# Binder design against bacterial peptide deformylase

Target, bacterial peptide deformylase: MLQIQTGKSNKILRGKADPVKKIDASVKKLIKEMVKVMLEKNGVGLAAPQVASSTRVIVARMNVGTENEIIVSMINPEIVYFSDEKVECEEGCLSLPDLWGDVVRSKEIIVRFLTEKASPMTLKLSDFNAKIIQHEVDHLDGVLFADKAKNLHKKKETEETQAA

Starting binder: QRRRRRKPIFELETEEYKIYIYLAEGDDDGSQLWIIVEGGRDDAESKLEIVIQFVKNALSKTKDPEFKELYREILERLEEALEEVKRRR

This is the structural model for those sequences.
């Protein structure tokens, strides 16, 4: 199982991930392992830098906590629209253990990306789905939620997981 | 001015996909949606599976009988499209 990178100053977490130029077996294997890690760590999303891969790949659970939950893998994701309307919610991150804070995110986004078969896809997402994607795309640019959070505090072993 | 608000509640389009759907707006009882998707000849199965889950999610959340009926109709068409895609394999 891939290991989670931790620390606000971790160089891999703070780097800018590279676009995937060719979706080959190694990228598909990376995605499979990322999904495995995300689920085993009870996360709602994960970005490749968090598993020591400097590539623009994320995985996320959409519709978390419902019977219609689905995992979406995004290669070279790009948010092309951020709504003016914002929402604030508490976030945590597997890469910043025990750290929590309140982050303002756009209520709605439009994200464009490639599927594992190199097919383009565009989704307009709202609320928690949009929040997860914004969090994970930030990781690809070396931005951690703690950079944007208010009321940062330490909290141990909670049953909930917000994002990666 | 206000005309840009016109948006379909569904579509599909084929010839390598498209889809659309919409509603959302911050409404009370359509219980979200949006979607979009776009073209691309490959991966129709995965795209349809994702869209189906989003429509099912809205169906489970809405309290409005008209939206429930609409979403069931959309799902029937999406699931038939998915079966068609699977048959071509």
């Amino acid at each position: 199982m891939l290991q989670i990178q931790t620390g606000k100053s971790n160089k891999i977490l703070r780097g800018k991930a590279d676009p995937v130029k060719k979706i080959d077996a190694s990228v598909k294997k990376l995605i499979k392992e990322m999904v495995k890690v995300m689920l085993e760590k009870n996360g709602v999303g994960l970005a490749a830098p968090q598993v020591a891969s400097s590539t623009r790949v994320i995985v996320a659970r959409m519709n978390v906590g419902t019977e219609n939950e689905i995992i979406v893998s995004m290669i070279n994701p790009e948010i092309v629209y951020f709504s003016d309307e914002k929402v604030e919610c508490e976030e945590g991150c597997l890469s910043l253990p025990d750290l929590w804070g309140d982050v303002v995110r756009s209520k709605e986004i439009i994200v464009r990306f490639l599927t594992e078969k190199a097919s383009p896809m565009t989704l307009k997402l709202s609320d928690f789905n949009a929040k997860i994607i914004q969090h994970e795309v930030d990781h690809l640019d070396g931005v951690l939620f703690a950079d944007k959070a208010k009321n940062l505090h330490k909290k141990k072993e909670t049953e909930e997981t917000q994002a990666a | 001015q206000r005309r840009r608000r016109r948006k379909p509640i569904f579509e599909l389009e084929t010839e390598e996909y498209k889809i659309y759907i919409y509603l959302a707006e911050g409404d009370d009882d359509g219980s979200q949606l949006w979607i979009i998707v776009e073209g691309g000849r490959d991966d129709a199965e995965s795209k349809l599976e994702i869209v189906i889950q989003f429509v099912k999610n809205a169906l489970s959340k809405t309290k409005d009988p008209e939206f429930k009926e609409l979403y069931r109709e959309i799902l029937e068409r999406l699931e038939e499209a998915l079966e068609e895609v699977k048959r071509r394999r």

All structures and outcomes here are computed, not measured in the laboratory.

## Trial 1: K47M and Q53E

Q: What happens when the binder changes K to M at position 47 and Q to E at position 53?

A: Predicted affinity decreases, so the starting binder remains the working design. In the binder's helix, M47 still rests against the target's M121 but lacks lysine's hydrogen bonds to S119 and the P120 backbone. E53 still bonds to the target's N68, though no longer to its backbone. Either replacement could be responsible.

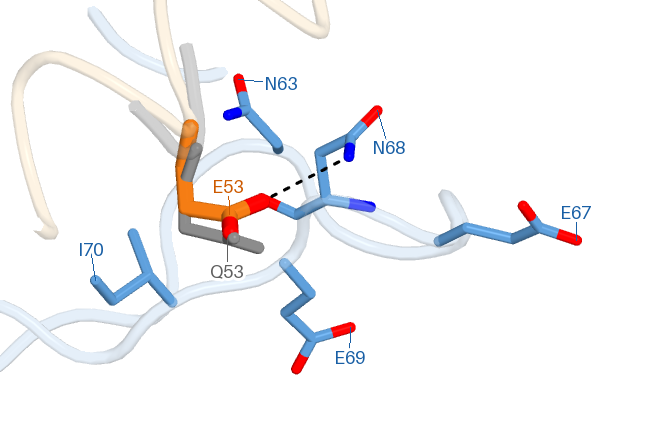
Q53E beside target residues N63 and E67 to I70, with the old side chain gray, the new one orange and the target blue. In every panel, a dashed line is a polar contact in that particular model; a bond that most other predictions lack is treated as absent in the text.

## Trial 2: W34N and E49K

Q: How does the binder respond to W to N at position 34 and E to K at position 49?

A: Predicted affinity increases, and both replacements enter the working design. In a binder loop, N34 gives up tryptophan's contacts with the target's E108, keeps those with K124 and S126, and adds packing on L125 and a hydrogen bond to the S126 backbone. The smaller residue may fit this strand better. Helix position 49 only grazes the target's I70 either way, though its contribution is not isolated.

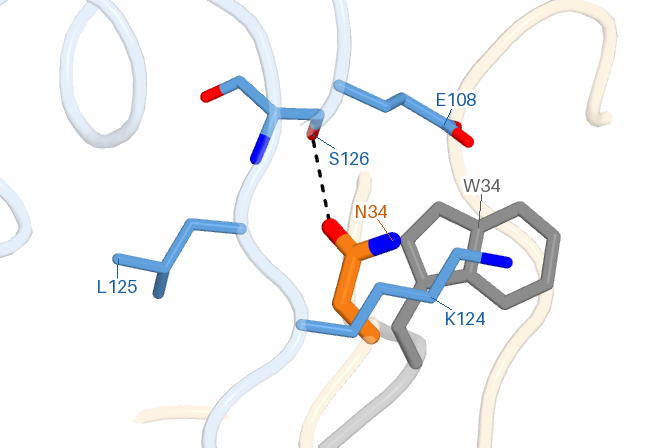
W34N with target residues E108, K124, L125 and S126.

## Trial 3: K47E and N57D

Q: What follows from K to E at position 47 and N to D at position 57?

A: The pair decreases predicted affinity and is dropped. E47 keeps a hydrogen bond to the target's S119 but loses the one to the P120 backbone, plausibly because a carboxylate cannot donate to a carbonyl. Further along the helix, D57 still bonds to the target's T66 but no longer to N63.

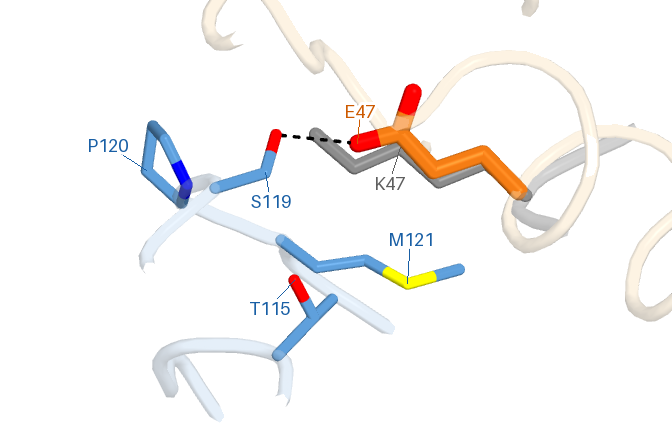
K47E with target residues T115, S119, P120 and M121.

## Trial 4: E25L and D28E

Q: What is the effect of E to L at position 25 and D to E at position 28?

A: Predicted affinity increases, and the working design takes both. Loop residue E25 sat near the target's like-charged E108. L25 removes that likely repulsion and lies against E85, K107 and E108, whose side-chain stems offer nonpolar surface. Its backbone hydrogen bond moves from E108 to K107. Position 28 makes no lasting contact in either form, so leucine is the likelier contributor.

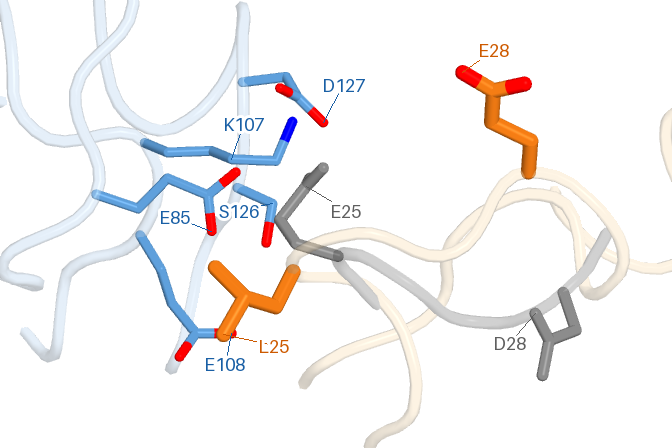
E25L and D28E with target residues E85, K107, E108, S126 and D127.

## Trial 5: L25A and I36V

Q: How do L to A at position 25 and I to V at position 36 fare?

A: There is a decrease in predicted affinity, and neither is kept. A25 bonds to the target's E108 through its backbone but loses leucine's packing. V36 still touches the target's T122 but no longer reaches I110 or K124. Shortening these loop side chains probably leaves useful surface uncovered.

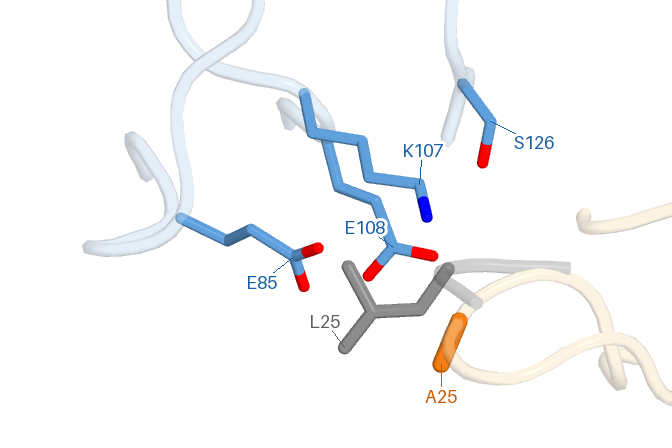
L25A with target residues E85, K107, E108 and S126.

## Trial 6: N34H and S46G

Q: What comes of N to H at position 34 and S to G at position 46?

A: Predicted affinity decreases, leaving the working design unchanged. H34 retains packing on the target's K124 but loses L125 and the hydrogen bonds to S126, suggesting a poorer fit for the ring. Position 46 has no stable target contact, although glycine could loosen the binder's helix.

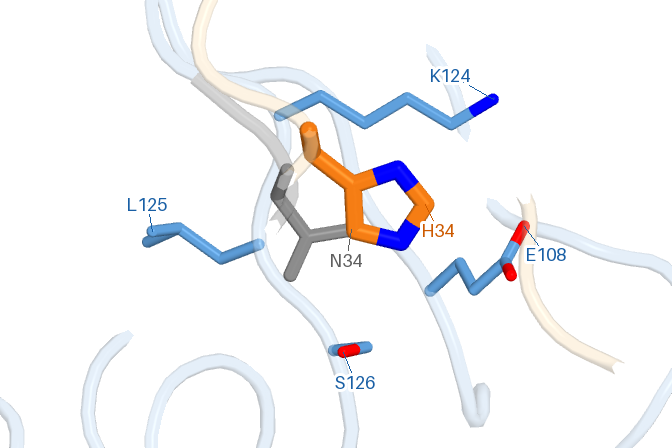
N34H with target residues E108, K124, L125 and S126.

## Trial 7: D43L and Q53M

Q: What do D to L at position 43 and Q to M at position 53 do?

A: Predicted affinity decreases sharply, and the pair is set aside. Loop residue D43 hydrogen-bonds to the target's T115 and S119, which leucine's side chain cannot do, although it lies against K117 and S119. M53 preserves packing on the target's N68 and I70 but loses the bond to the N68 backbone. The lost polar contacts may explain the decrease.

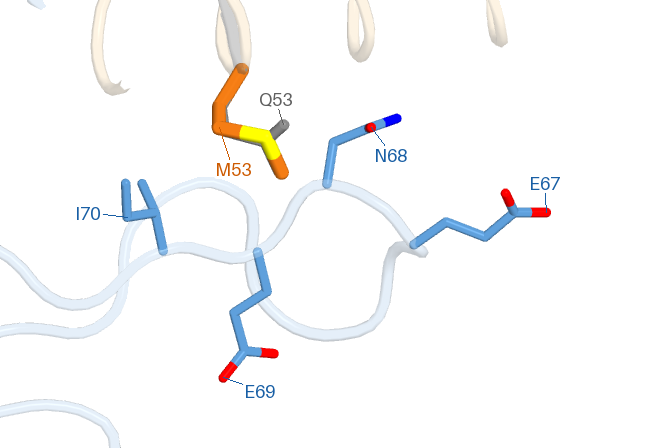
Q53M with target residues E67, N68, E69 and I70.

## Trial 8: A24P and D43F

Q: What results from A to P at position 24 and D to F at position 43?

A: A large decrease in predicted affinity rules this pair out. F43 only skims the target's S119, forfeiting aspartate's contacts with T115 and K117. As with leucine, a nonpolar side chain seems ill suited here. P24 settles against the target's S126, but neighboring binder residue L25 loses its hold on K107, so proline may also contribute.

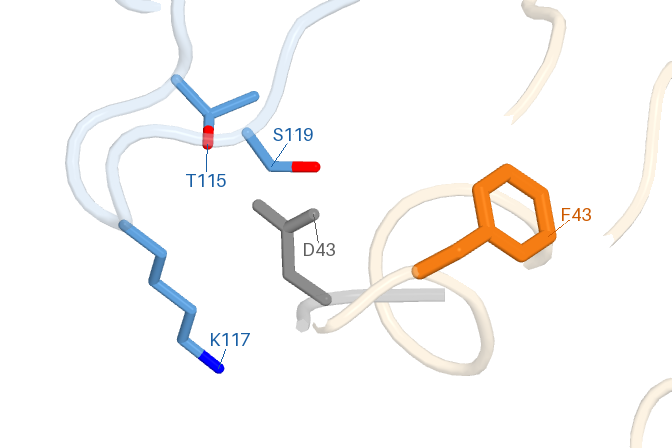
D43F with target residues T115, K117 and S119.

## Trial 9: I35L and F54L

Q: How does the binder fare with I to L at position 35 and F to L at position 54?

A: Predicted affinity decreases greatly, and the working design stands. Loop position 35 keeps its backbone hydrogen bond to the target's K124. In the helix, however, F54 covered the target's hydrophobic M62 and L125, whereas L54 merely brushes N63. Losing the ring's reach is the more evident explanation.

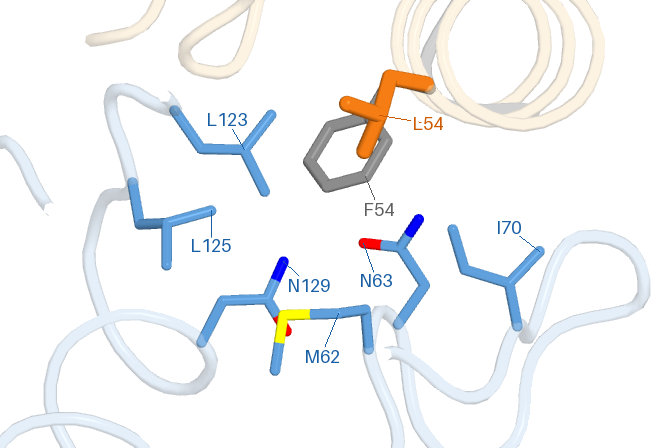
F54L with target residues M62, N63, I70, L123, L125 and N129.

## Trial 10: G26D and N34L

Q: What happens with G to D at position 26 and N to L at position 34?

A: Predicted affinity stays about the same, and the working design keeps G26 and N34. L34 packs along the target's K124, L125 and S126 without asparagine's hydrogen bonds, so fit may matter more than polarity. Both residues reach L125, which tryptophan and histidine miss. Loop residue D26 loses only a faint contact with the target's K107.

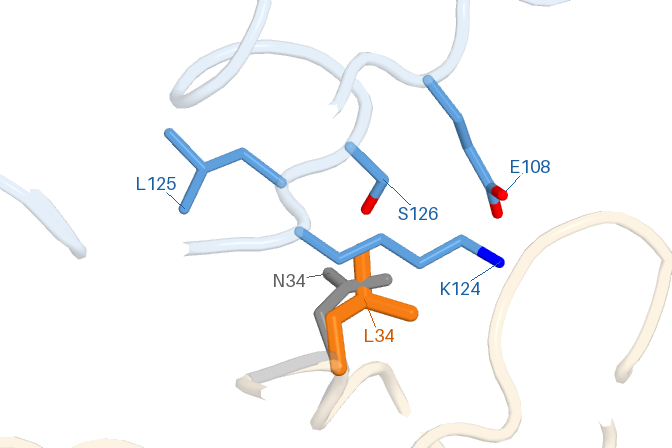
N34L with target residues E108, K124, L125 and S126.

## Trial 11: L25Y and K47G

Q: Where do L to Y at position 25 and K to G at position 47 lead?

A: They bring a steep decrease in predicted affinity and are discarded. The variant cannot be placed reliably on the target, so its contacts are unknown. Glycine removes the side chain that engaged the target's S119, P120 and M121, while tyrosine may be too bulky for leucine's site.

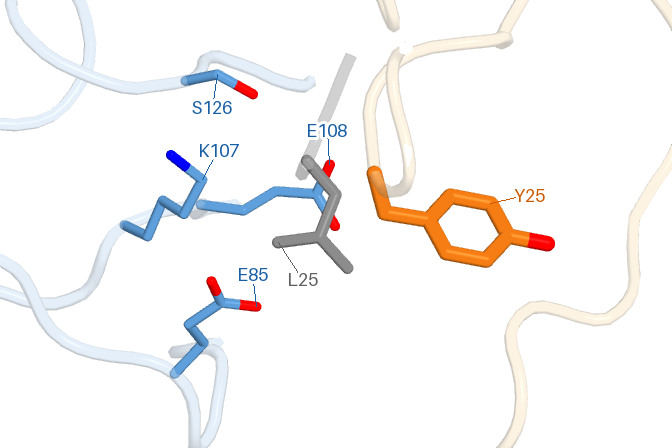
L25Y, overlaid on the working design's pose, with target residues E85, K107, E108 and S126.

## Trial 12: I35R and K61A

Q: What is the outcome of I to R at position 35 and K to A at position 61?

A: Predicted affinity decreases drastically, and neither replacement is retained. No dependable binding arrangement emerges, so contacts cannot explain the result. Previously, I35 bonded backbone to backbone with the target's K124, while helix residue K61 hardly touched T66. A long, charged arginine might disturb that backbone pairing.

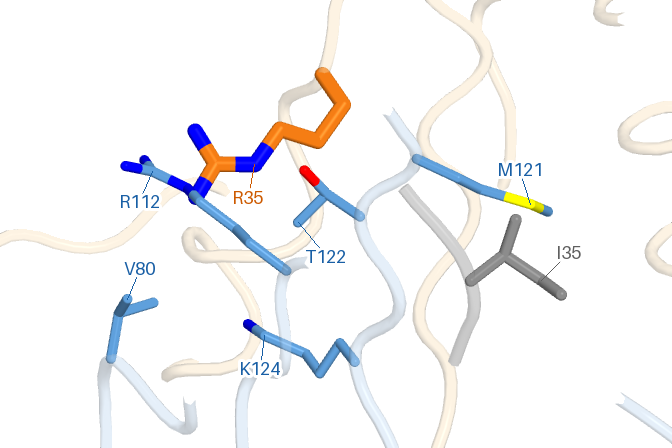
I35R, overlaid on the working design's pose, with target residues V80, R112, M121, T122 and K124.

## Trial 13: L25E and N34W

Q: What happens with L to E at position 25 and N to W at position 34?

A: Restoring these starting residues decreases predicted affinity, so L25 and N34 stay. E25 makes no lasting target contact. W34 regains the target's E108 but loses L125 and the S126 backbone. This supports the earlier gains arising at these positions, without separating their shares.

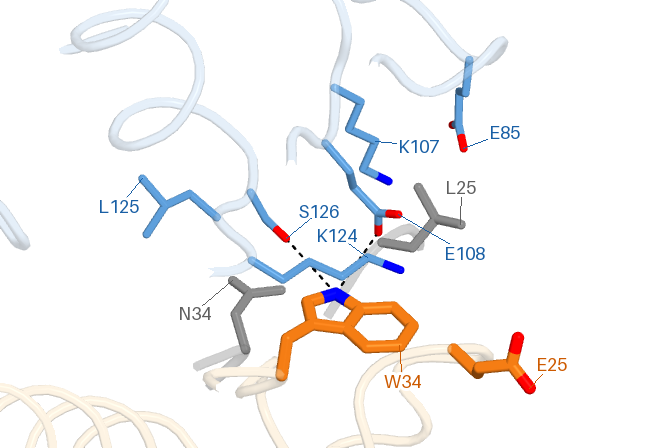
N34W and L25E with target residues E85, K107, E108, K124, L125 and S126.

## Trial 14: L23P and Q53K

Q: How do L to P at position 23 and Q to K at position 53 affect the binder?

A: Predicted affinity increases, and both join the working design. K53 keeps the packing on the target's N68 and I70 but loses the bond to the N68 backbone, while loop position 23 still only grazes E108. These contacts do not explain the gain. Lysine may complement the target's nearby E67 and E69, though no salt bridge appears, or proline may stiffen the loop.

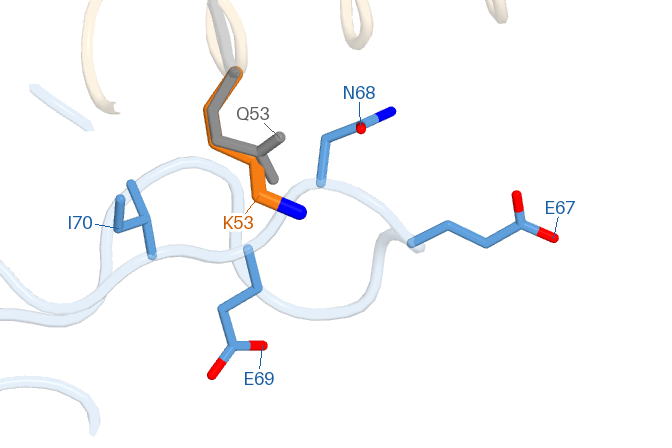
Q53K with target residues E67, N68, E69 and I70.

## Trial 15: L25E and F54M

Q: What follows from L to E at position 25 and F to M at position 54?

A: The decrease in predicted affinity is large, and the pair is not adopted. E25 makes backbone hydrogen bonds to the target's K107 and E108, but loses leucine's packing and puts negative charge beside E108. M54 reaches the target's M62 but, like leucine at this position, misses L125. Both replacements probably contribute.

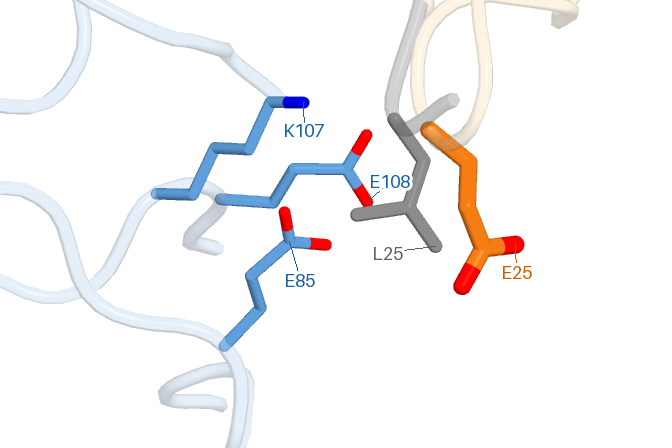
L25E with target residues E85, K107 and E108.

## Trial 16: I35A and K61A

Q: What comes of I to A at position 35 and K to A at position 61?

A: Predicted affinity is essentially unchanged, and the working design stays as it is. A35 preserves the backbone bond to the target's K124, and A61 gives up only a glancing contact with T66. Since A61 is tolerated here, arginine probably caused the decrease in trial 12. Alanine's tolerance also points toward F54L, rather than I35L, in trial 9.

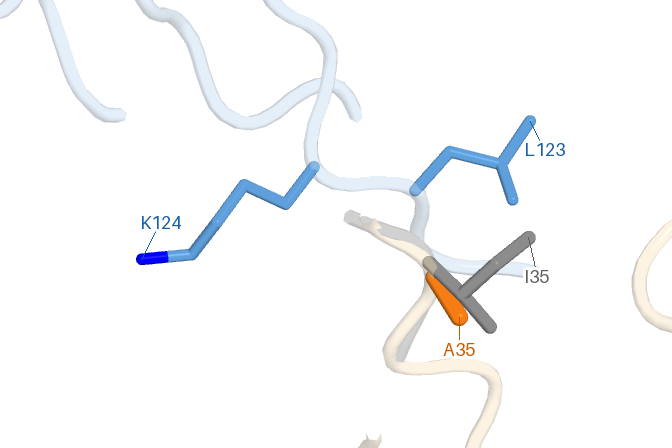
I35A with target residues L123 and K124.

## The resulting design

The best design comes from trial 14. It carries L23P, E25L, D28E, W34N, E49K and Q53K, with much higher predicted affinity than the start and a confidently modelled interface.

Final binder: QRRRRRKPIFELETEEYKIYIYPALGDEDGSQLNIIVEGGRDDAESKLKIVIKFVKNALSKTKDPEFKELYREILERLEEALEEVKRRR

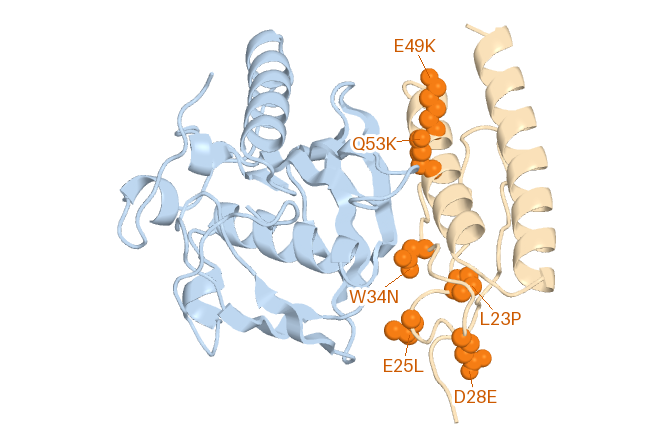
The whole final complex, with the target pale blue, the binder pale orange and side chains that differ from the start as orange spheres.

## What this target wants from a binder

Because replacements were made in pairs, preferences at individual positions are inferences.

In the binder's loops, the predictions favor backbone pairing of positions 35 and 37 with the target's K124 and T122, with isoleucine at 36 reaching I110. Position 35 tolerates alanine, but arginine is best avoided. Position 34 suits asparagine or leucine, which reach the target's L125, better than tryptophan or histidine. Position 25 favors leucine against the target's E85, K107 and E108 over alanine, tyrosine or acidic glutamate. At 43, aspartate bonding to the target's T115 is preferred to a hydrophobic residue.

In the helix, the predictions favor lysine at 47, donating hydrogen bonds to the target's S119 and P120, over methionine, glutamate or glycine. Position 54 favors phenylalanine spanning the target's M62 and L125, which leucine and methionine fail to do. More tentatively, they favor lysine at 53 against the target's N68 and I70, and asparagine rather than aspartate at 57, bonding to N63 and T66.